# Stepwise mutation of a minibinder against an Imperialibacter addiction module component

Target sequence: MDLKAAKLEVMQKIMNVSTEALLEKIDKLLEEEMIVGYTAKGEPLTKKDYNLRLEKAEQQIASGDYLTQEDLEKEVENW

Starting binder sequence: GSLSPKEQAEIAIEILKNFISDPNVPPEVKKVARKGVKTLEKKLKSPDVKRKGKKLARLSNNWLALAMALLRRAR

Computed backbone of the complex, before any changes:
């Protein structure tokens, strides 16, 4: 089945969704699996992956668990 | 899910690149972000990347957190 036919079939199934809870799950899946960028090597990045990394970094800042630029450069020097 | 050390670094690079391209991000933050991208990309391409995967992931996490802390201070 080509992509156009598969897409149409999925769209028809969504039109037949009869519960709000199921529609919310479908919406969340589409939102989270959206490709929002690619790595330098061409690997896809999802919105879920991007947001999880931002959340982790925000937790580090809130706990004071982050390094200065000098500390980071020293770590690179001792690689 | 859990991300491999390589994937953690690659996502951090993409976030830092977004800071570089965002006109609302101050130059001070963009300077740190550019240094981070250059450094992390070099380590990703090195022959020891598999052996030093955890160290690379930690470096990427800390570089992203620094850039975000500087951005937050500028507000």
């Amino acid at each position: 089945m080509d992509l156009k036919a598969a897409k149409l079939e999925v769209m028809q199934k969504i039109m037949n969704v009869s519960t709000e809870a199921l529609l919310e799950k479908i919406d969340k899946l589409l939102e989270e699996e959206m490709i929002v960028g690619y790595t330098a090597k061409g690997e896809p990045l999802t919105k879920k992956d991007y947001n999880l990394r931002l959340e982790k970094a925000e937790q580090q800042i809130a706990s004071g668990d982050y390094l200065t630029q000098e500390d980071l450069e020293k770590e690179v020097e001792n690689w | 899910g859990s991300l491999s050390p390589k994937e953690q670094a690659e996502i951090a690079i993409e976030i830092l690149k977004n800071f570089i391209s965002d006109p609302n991000v101050p130059p001070e933050v963009k300077k740190v972000a550019r240094k981070g991208v250059k450094t992390l990309e070099k380590k990703l391409k090195s022959p020891d990347v598999k052996r030093k995967g955890k160290k690379l992931a930690r470096l990427s996490n800390n570089w992203l957190a620094l850039a975000m802390a500087l951005l937050r201070r500028a507000r």

The target was an addiction module component from an unclassified Imperialibacter, possibly a single domain of it. The site occupied its C-terminal half, from the strands around Y38 and L45, along the helix bearing Y50, R53 and I61, to L72, V76 and the terminal W79.

The 75-residue binder had three helices. Helix 1 faced the strands and target Y50, helix 2 faced the target's C-terminal end, and helix 3 reached from target R53 to W79. All structures and binding effects below came from computation rather than experiment. Each step mutated the best design so far, and mutations were carried forward only where stated.

Step 1. N62->F/A65->V changed two helix 3 residues that touched target Q60, with N62 hydrogen-bonding to it and also resting on target L67 and L72. The pair was predicted to be strongly deleterious, and no reliable complex emerged. The larger side chains may have crowded a close-fitting surface.

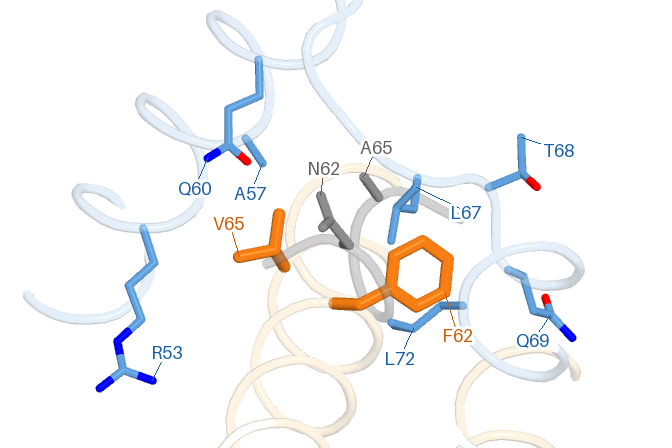
N62->F/A65->V is shown near target Q60, L67 and L72, with old side chains gray, new ones orange and target residues blue. These views use one predicted model apiece and draw its polar contacts as dashes; the text counts only contacts that most of the models share.

Step 2. In E10->S/K55->F, binder E10 had touched target T39 near the like-charged E43, while binder K55 lay against target W79 and hydrogen-bonded to the N78 and W79 backbone. The mutations were predicted to weaken binding. The binder's placement became uncertain, perhaps partly because phenylalanine cannot make those hydrogen bonds.

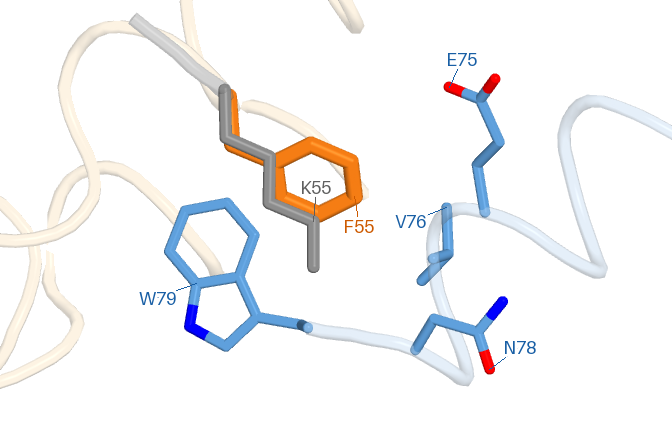
K55->F is shown with target E75, N78 and W79.

Step 3. K43->Y/N61->H replaced a helix 2 lysine lying on target W79 and a helix 3 asparagine hydrogen-bonded to target R53. Binding was predicted to weaken greatly. No dependable arrangement was found, and either ring may have been too bulky for its site.

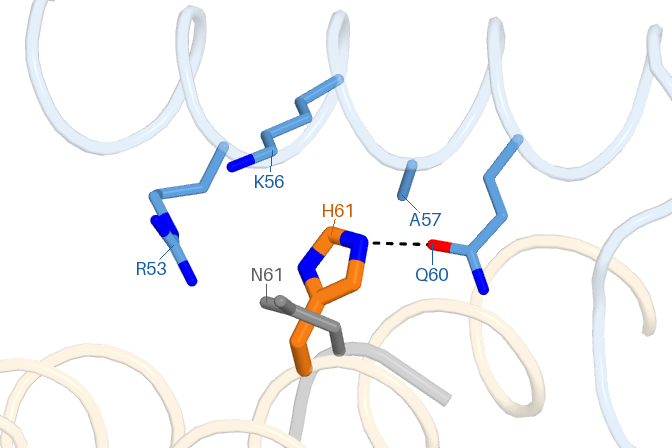
N61->H is shown with target R53, K56 and Q60.

Step 4. K6->E/V32->A reversed a helix 1 charge near target K41 and shortened a helix 2 residue that grazed target Q69. The effect was predicted to be neutral. Binder E6 found no steady partner, so any repulsion it relieved was probably minor. Elsewhere, a hydrogen bond to target T39 appeared and a salt bridge to target E73 disappeared.

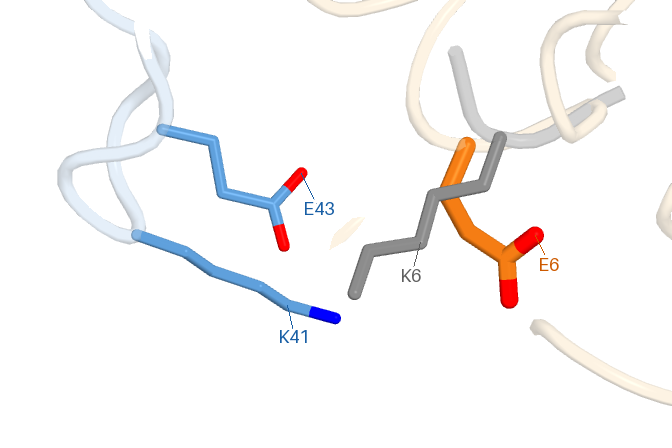
K6->E is shown with target K41 and E43.

Step 5. N18->M/E41->W altered a helix 1 residue hydrogen-bonded to target Y50 and a helix 2 residue with no consistent target contact. This was predicted to be deleterious, and the binder could not be placed reliably. Methionine may have suited the tyrosine hydroxyl poorly, although the tryptophan could also have contributed.

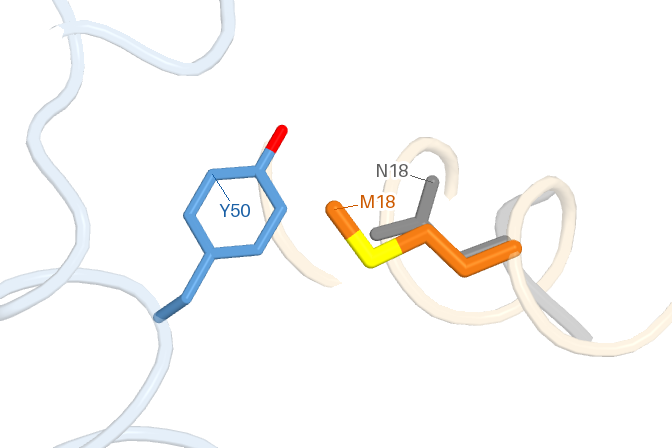
N18->M is shown beside target Y50.

Step 6. E14->D/K52->N shortened a helix 1 residue touching target Y38 and L45, and a helix 3 residue that contacted target W79 and hydrogen-bonded to its backbone. The pair was predicted to be neutral. Binder D14 took over the hydrogen bond to target Y50 from binder N18, and N52 touched target W79 without a hydrogen bond. Gains and losses may have balanced.

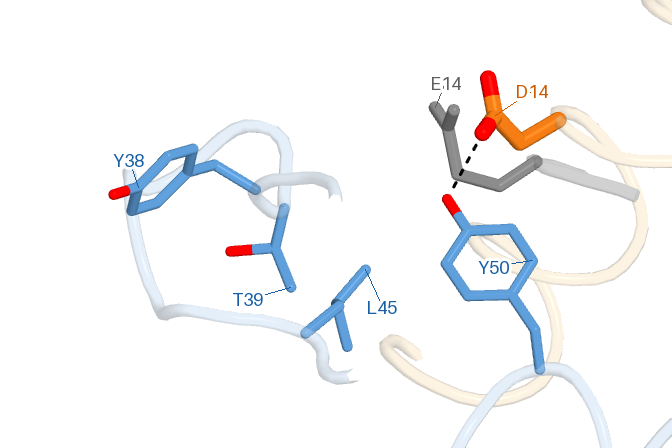
E14->D is shown with target Y38, L45 and Y50.

Step 7. K52->I/L66->P replaced the same lysine and a helix 3 leucine resting on target Q69 and L72. The mutations were predicted to weaken binding severely, leaving no trustworthy complex. Proline lacks the backbone NH needed within a helix and plausibly distorted helix 3.

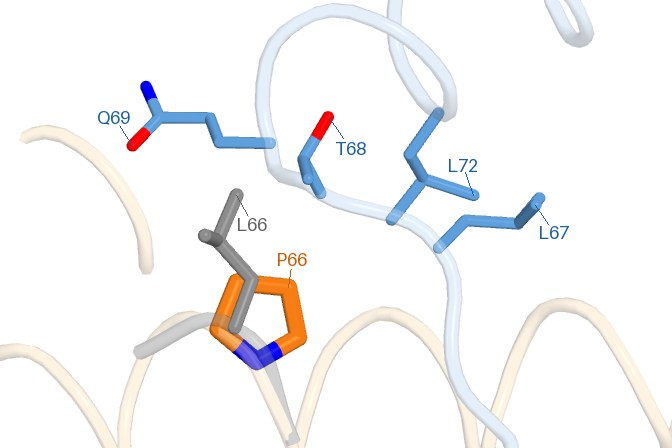
L66->P is shown with target Q69 and L72.

Step 8. L3->A/L70->A trimmed a loop leucine touching target R53 and a helix 3 leucine with no steady target partner. The pair was predicted to be beneficial and gave the new best design so far. Neither alanine held a target contact, but binder K43 now reached target V76 and binder D48 reached target W79, while binder K55 lost its hydrogen bonds to the target backbone. These shifts did not clearly explain the gain.

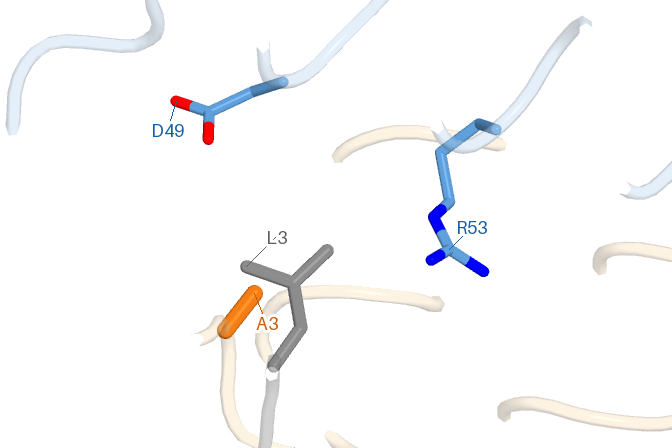
L3->A is shown with target D49 and R53.

Step 9. In E10->N/K52->L, binder E10 had only brushed target T39, and binder K52 still hydrogen-bonded to the target W79 backbone. Binding was predicted to weaken. N10 settled against target T39 and A40, while L52 touched target W79 without the hydrogen bond. That loss, or lost packing elsewhere on target D49 and V76, may have outweighed new polar contacts to target R53 and E73.

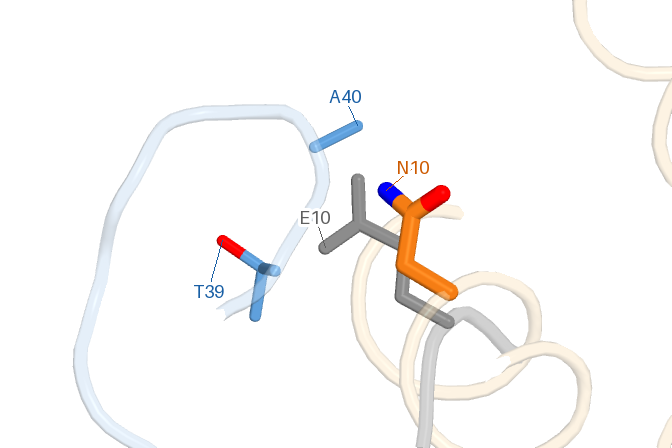
E10->N is shown with target T39 and A40.

Step 10. N18->D/A69->L changed a helix 1 residue by then in only glancing contact with target Y50 and a helix 3 alanine against target I61. The mutations were predicted to strengthen binding, and both were kept. D18 hydrogen-bonded to target Y50, L69 covered target I61 and Y66, and binder Q8 gained a hydrogen bond to target R53. A carboxylate is a good acceptor for a tyrosine hydroxyl, and leucine buries more nonpolar surface than alanine, so either could have helped.

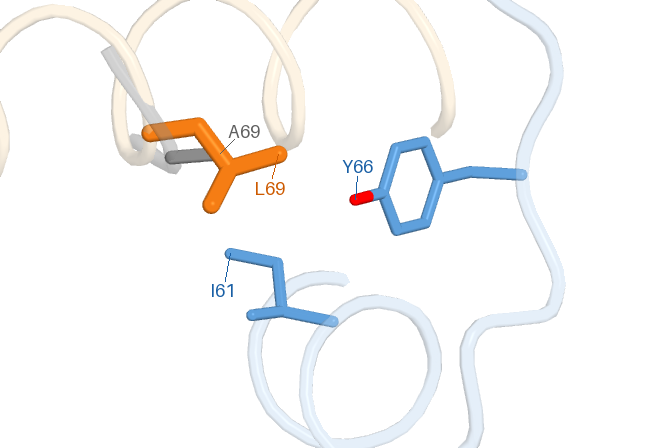
A69->L is shown with target I61 and Y66.

Step 11. Q8->R/M68->Y replaced that partner of target R53 and a helix 3 methionine lying across target L54, A57 and E58. This was predicted to be strongly deleterious. R8 put a positive charge beside target R53, and Y68 hydrogen-bonded to target E58 but left L54 and A57 for I61. Charge repulsion and disturbed helix packing were both plausible causes.

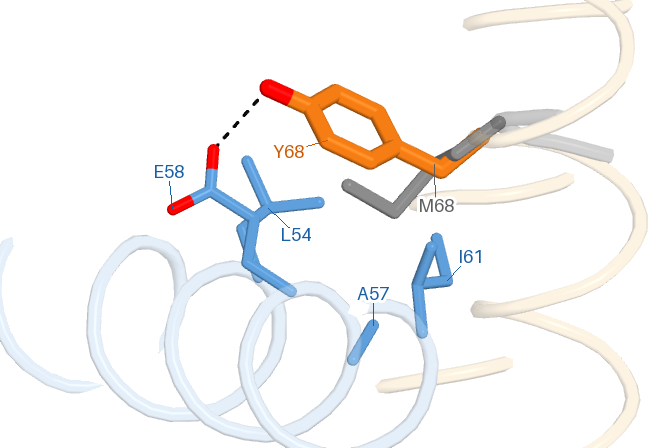
M68->Y is shown with target L54, A57, E58 and I61.

Step 12. W63->P/A65->R altered helix 3 where the tryptophan covered target Q69, L72 and E73 and the alanine met target A57 and I61. Binding was predicted to weaken sharply, and no reliable placement remained. Proline may have disrupted the helix, and arginine probably lacked room.

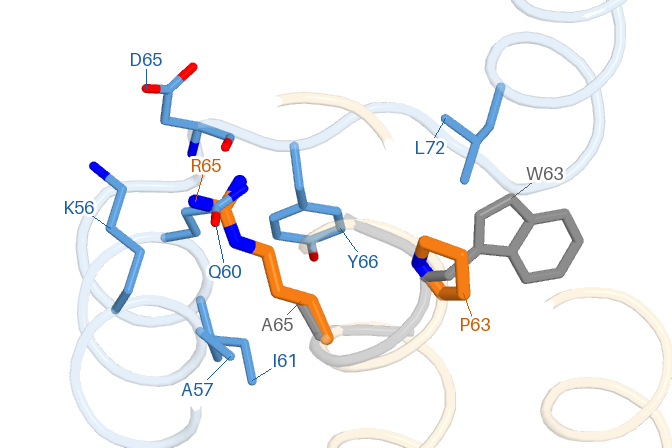
W63->P/A65->R is overlaid on the earlier design's pose near target A57, I61 and L72.

Step 13. K52->A/N62->E changed the helix 3 residues hydrogen-bonded to the backbone of target W79 and L67, respectively. The pair was predicted to be deleterious. A52 still touched target W79 but lost its hydrogen bond, while E62 preserved the contacts with target Y66, L67 and L72. The cost may have come from the shortened lysine or from a charge placed among nonpolar residues.

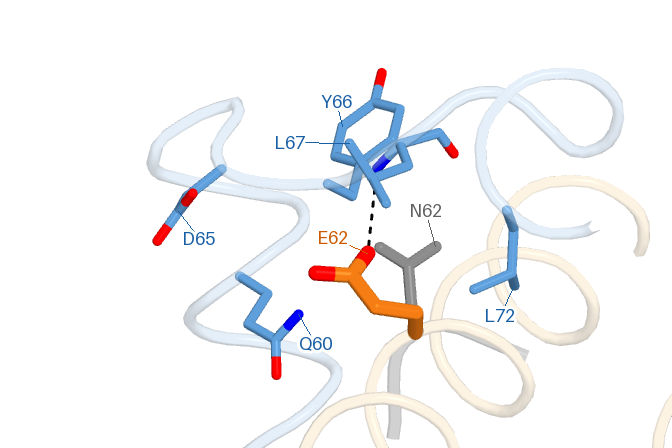
N62->E is shown with target Y66, L67 and L72.

Step 14. K52->S/A65->R replaced the lysine on target W79 and the alanine facing target A57 and I61. It was predicted to weaken binding greatly, with no dependable complex. As in step 12, but now without a proline, the result suggested limited space at binder position 65, although the arginine was never tested alone.

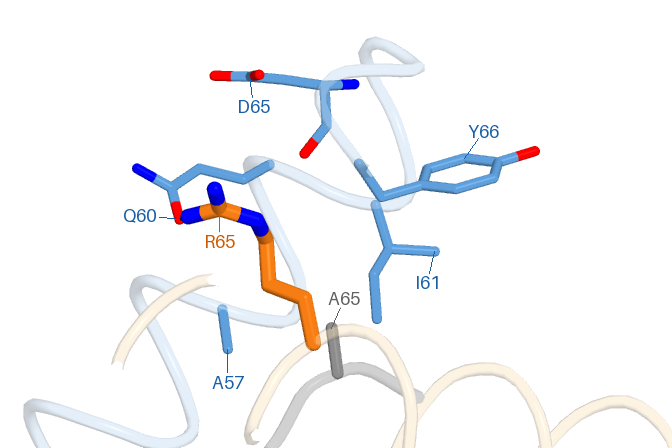
A65->R is shown with target A57, Q60 and I61.

Step 15. In L56->G/N61->K, binder L56 had rested on target W79, while binder N61 hydrogen-bonded to target R53 and Q60 and touched target K56. The mutations were predicted to be highly deleterious, and the binding arrangement was unresolved. Glycine may have loosened helix 3, and the new lysine was probably repelled by the two basic target residues.

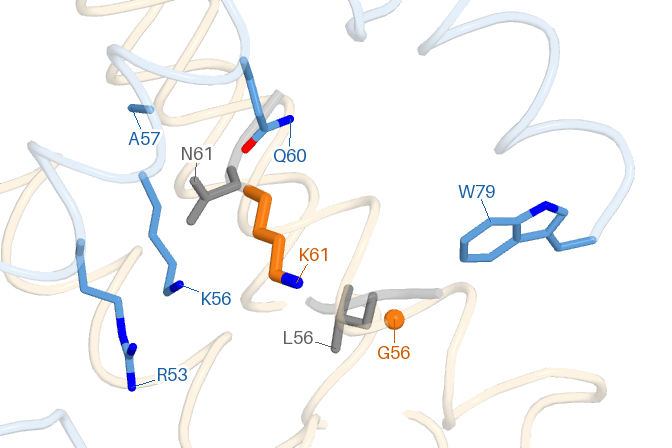
L56->G/N61->K is shown with target R53, K56, Q60 and W79.

Step 16. L59->Y/W63->T replaced a helix 3 leucine among target L72, E75, V76 and W79 and the tryptophan over target Q69, L72 and E73. The outcome was predicted to be neutral. Y59 retained most of the leucine's contacts, while T63 merely grazed target L72. The larger tyrosine, or a restored salt bridge from binder K35 to target E73, may have offset the missing tryptophan.

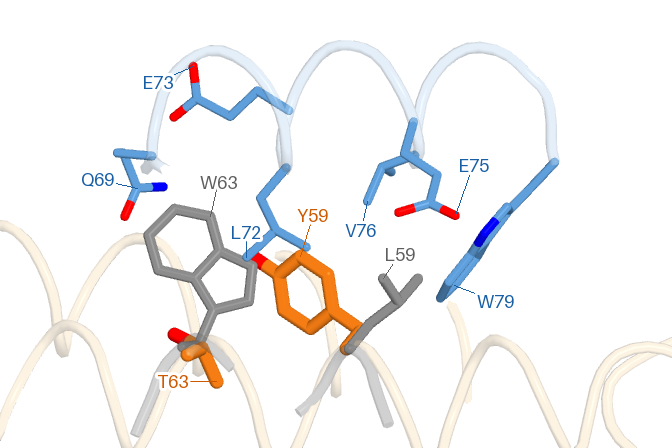
L59->Y/W63->T is shown with target L72, V76 and W79.

Step 17. N61->S/N62->V changed the adjacent asparagines that hydrogen-bonded to target R53, Q60 and the L67 backbone. Binding was predicted to weaken severely, and the binder could not be positioned with confidence. Serine was perhaps too short to reach the same partners, and valine's side chain cannot hydrogen-bond.

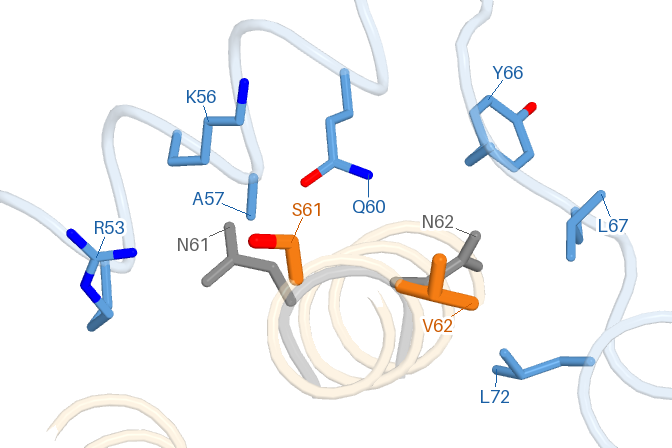
N61->S/N62->V is overlaid on the earlier design's pose near target R53, Q60 and L67.

Step 18. I11->L/L64->I exchanged isomers in helix 1, against target L45, D49 and R53, and in helix 3, against target R53, L54 and A57. The pair was predicted to be beneficial and was kept. L11 additionally reached target Y50, while I64 touched only target A57. Binder E7 met target L45 and binder E10 hydrogen-bonded to the target A40 backbone, although binder K52 lost its hydrogen bond. Helix 1 may have seated better, but the two mutations' effects could not be separated.

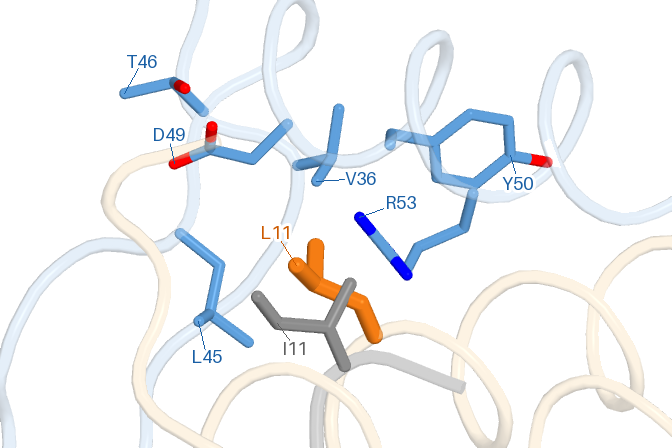
I11->L is shown with target L45, D49, Y50 and R53.

The best design overall came from step 18 and carried L3->A/I11->L/N18->D/L64->I/A69->L/L70->A. It was predicted to bind far better than the starting design, with moderate confidence in the modelled interface.

Final binder sequence: GSASPKEQAELAIEILKDFISDPNVPPEVKKVARKGVKTLEKKLKSPDVKRKGKKLARLSNNWIALAMLALRRAR

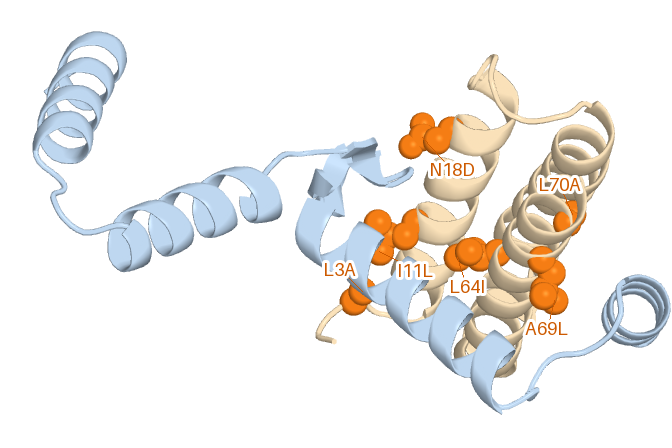
The final complex is shown with the target pale blue, the binder pale orange and the side chains that differ from the start as orange spheres.

Overall, the predictions favored aliphatic side chains on the target's nonpolar patches: binder L11 and I15 around target Y50, binder L69 on target I61 and Y66, and binder L56 and L59 against target W79, flanked by lysines 43, 52 and 55. They also favored well-matched polar groups, namely an aspartate at binder position 18 for target Y50 and uncharged amides at positions 8, 61 and 62 for target R53, Q60 and the L67 backbone. Binder position 65 appeared to need a small residue, whereas W63 was replaceable when accompanied by Y59.

The predictions disfavored positive charge facing target R53, proline or glycine within helix 3, extra bulk at binder positions 65 and 68, and replacement of binder N61 or N62. Because every step changed two residues, each single-position preference remained an inference.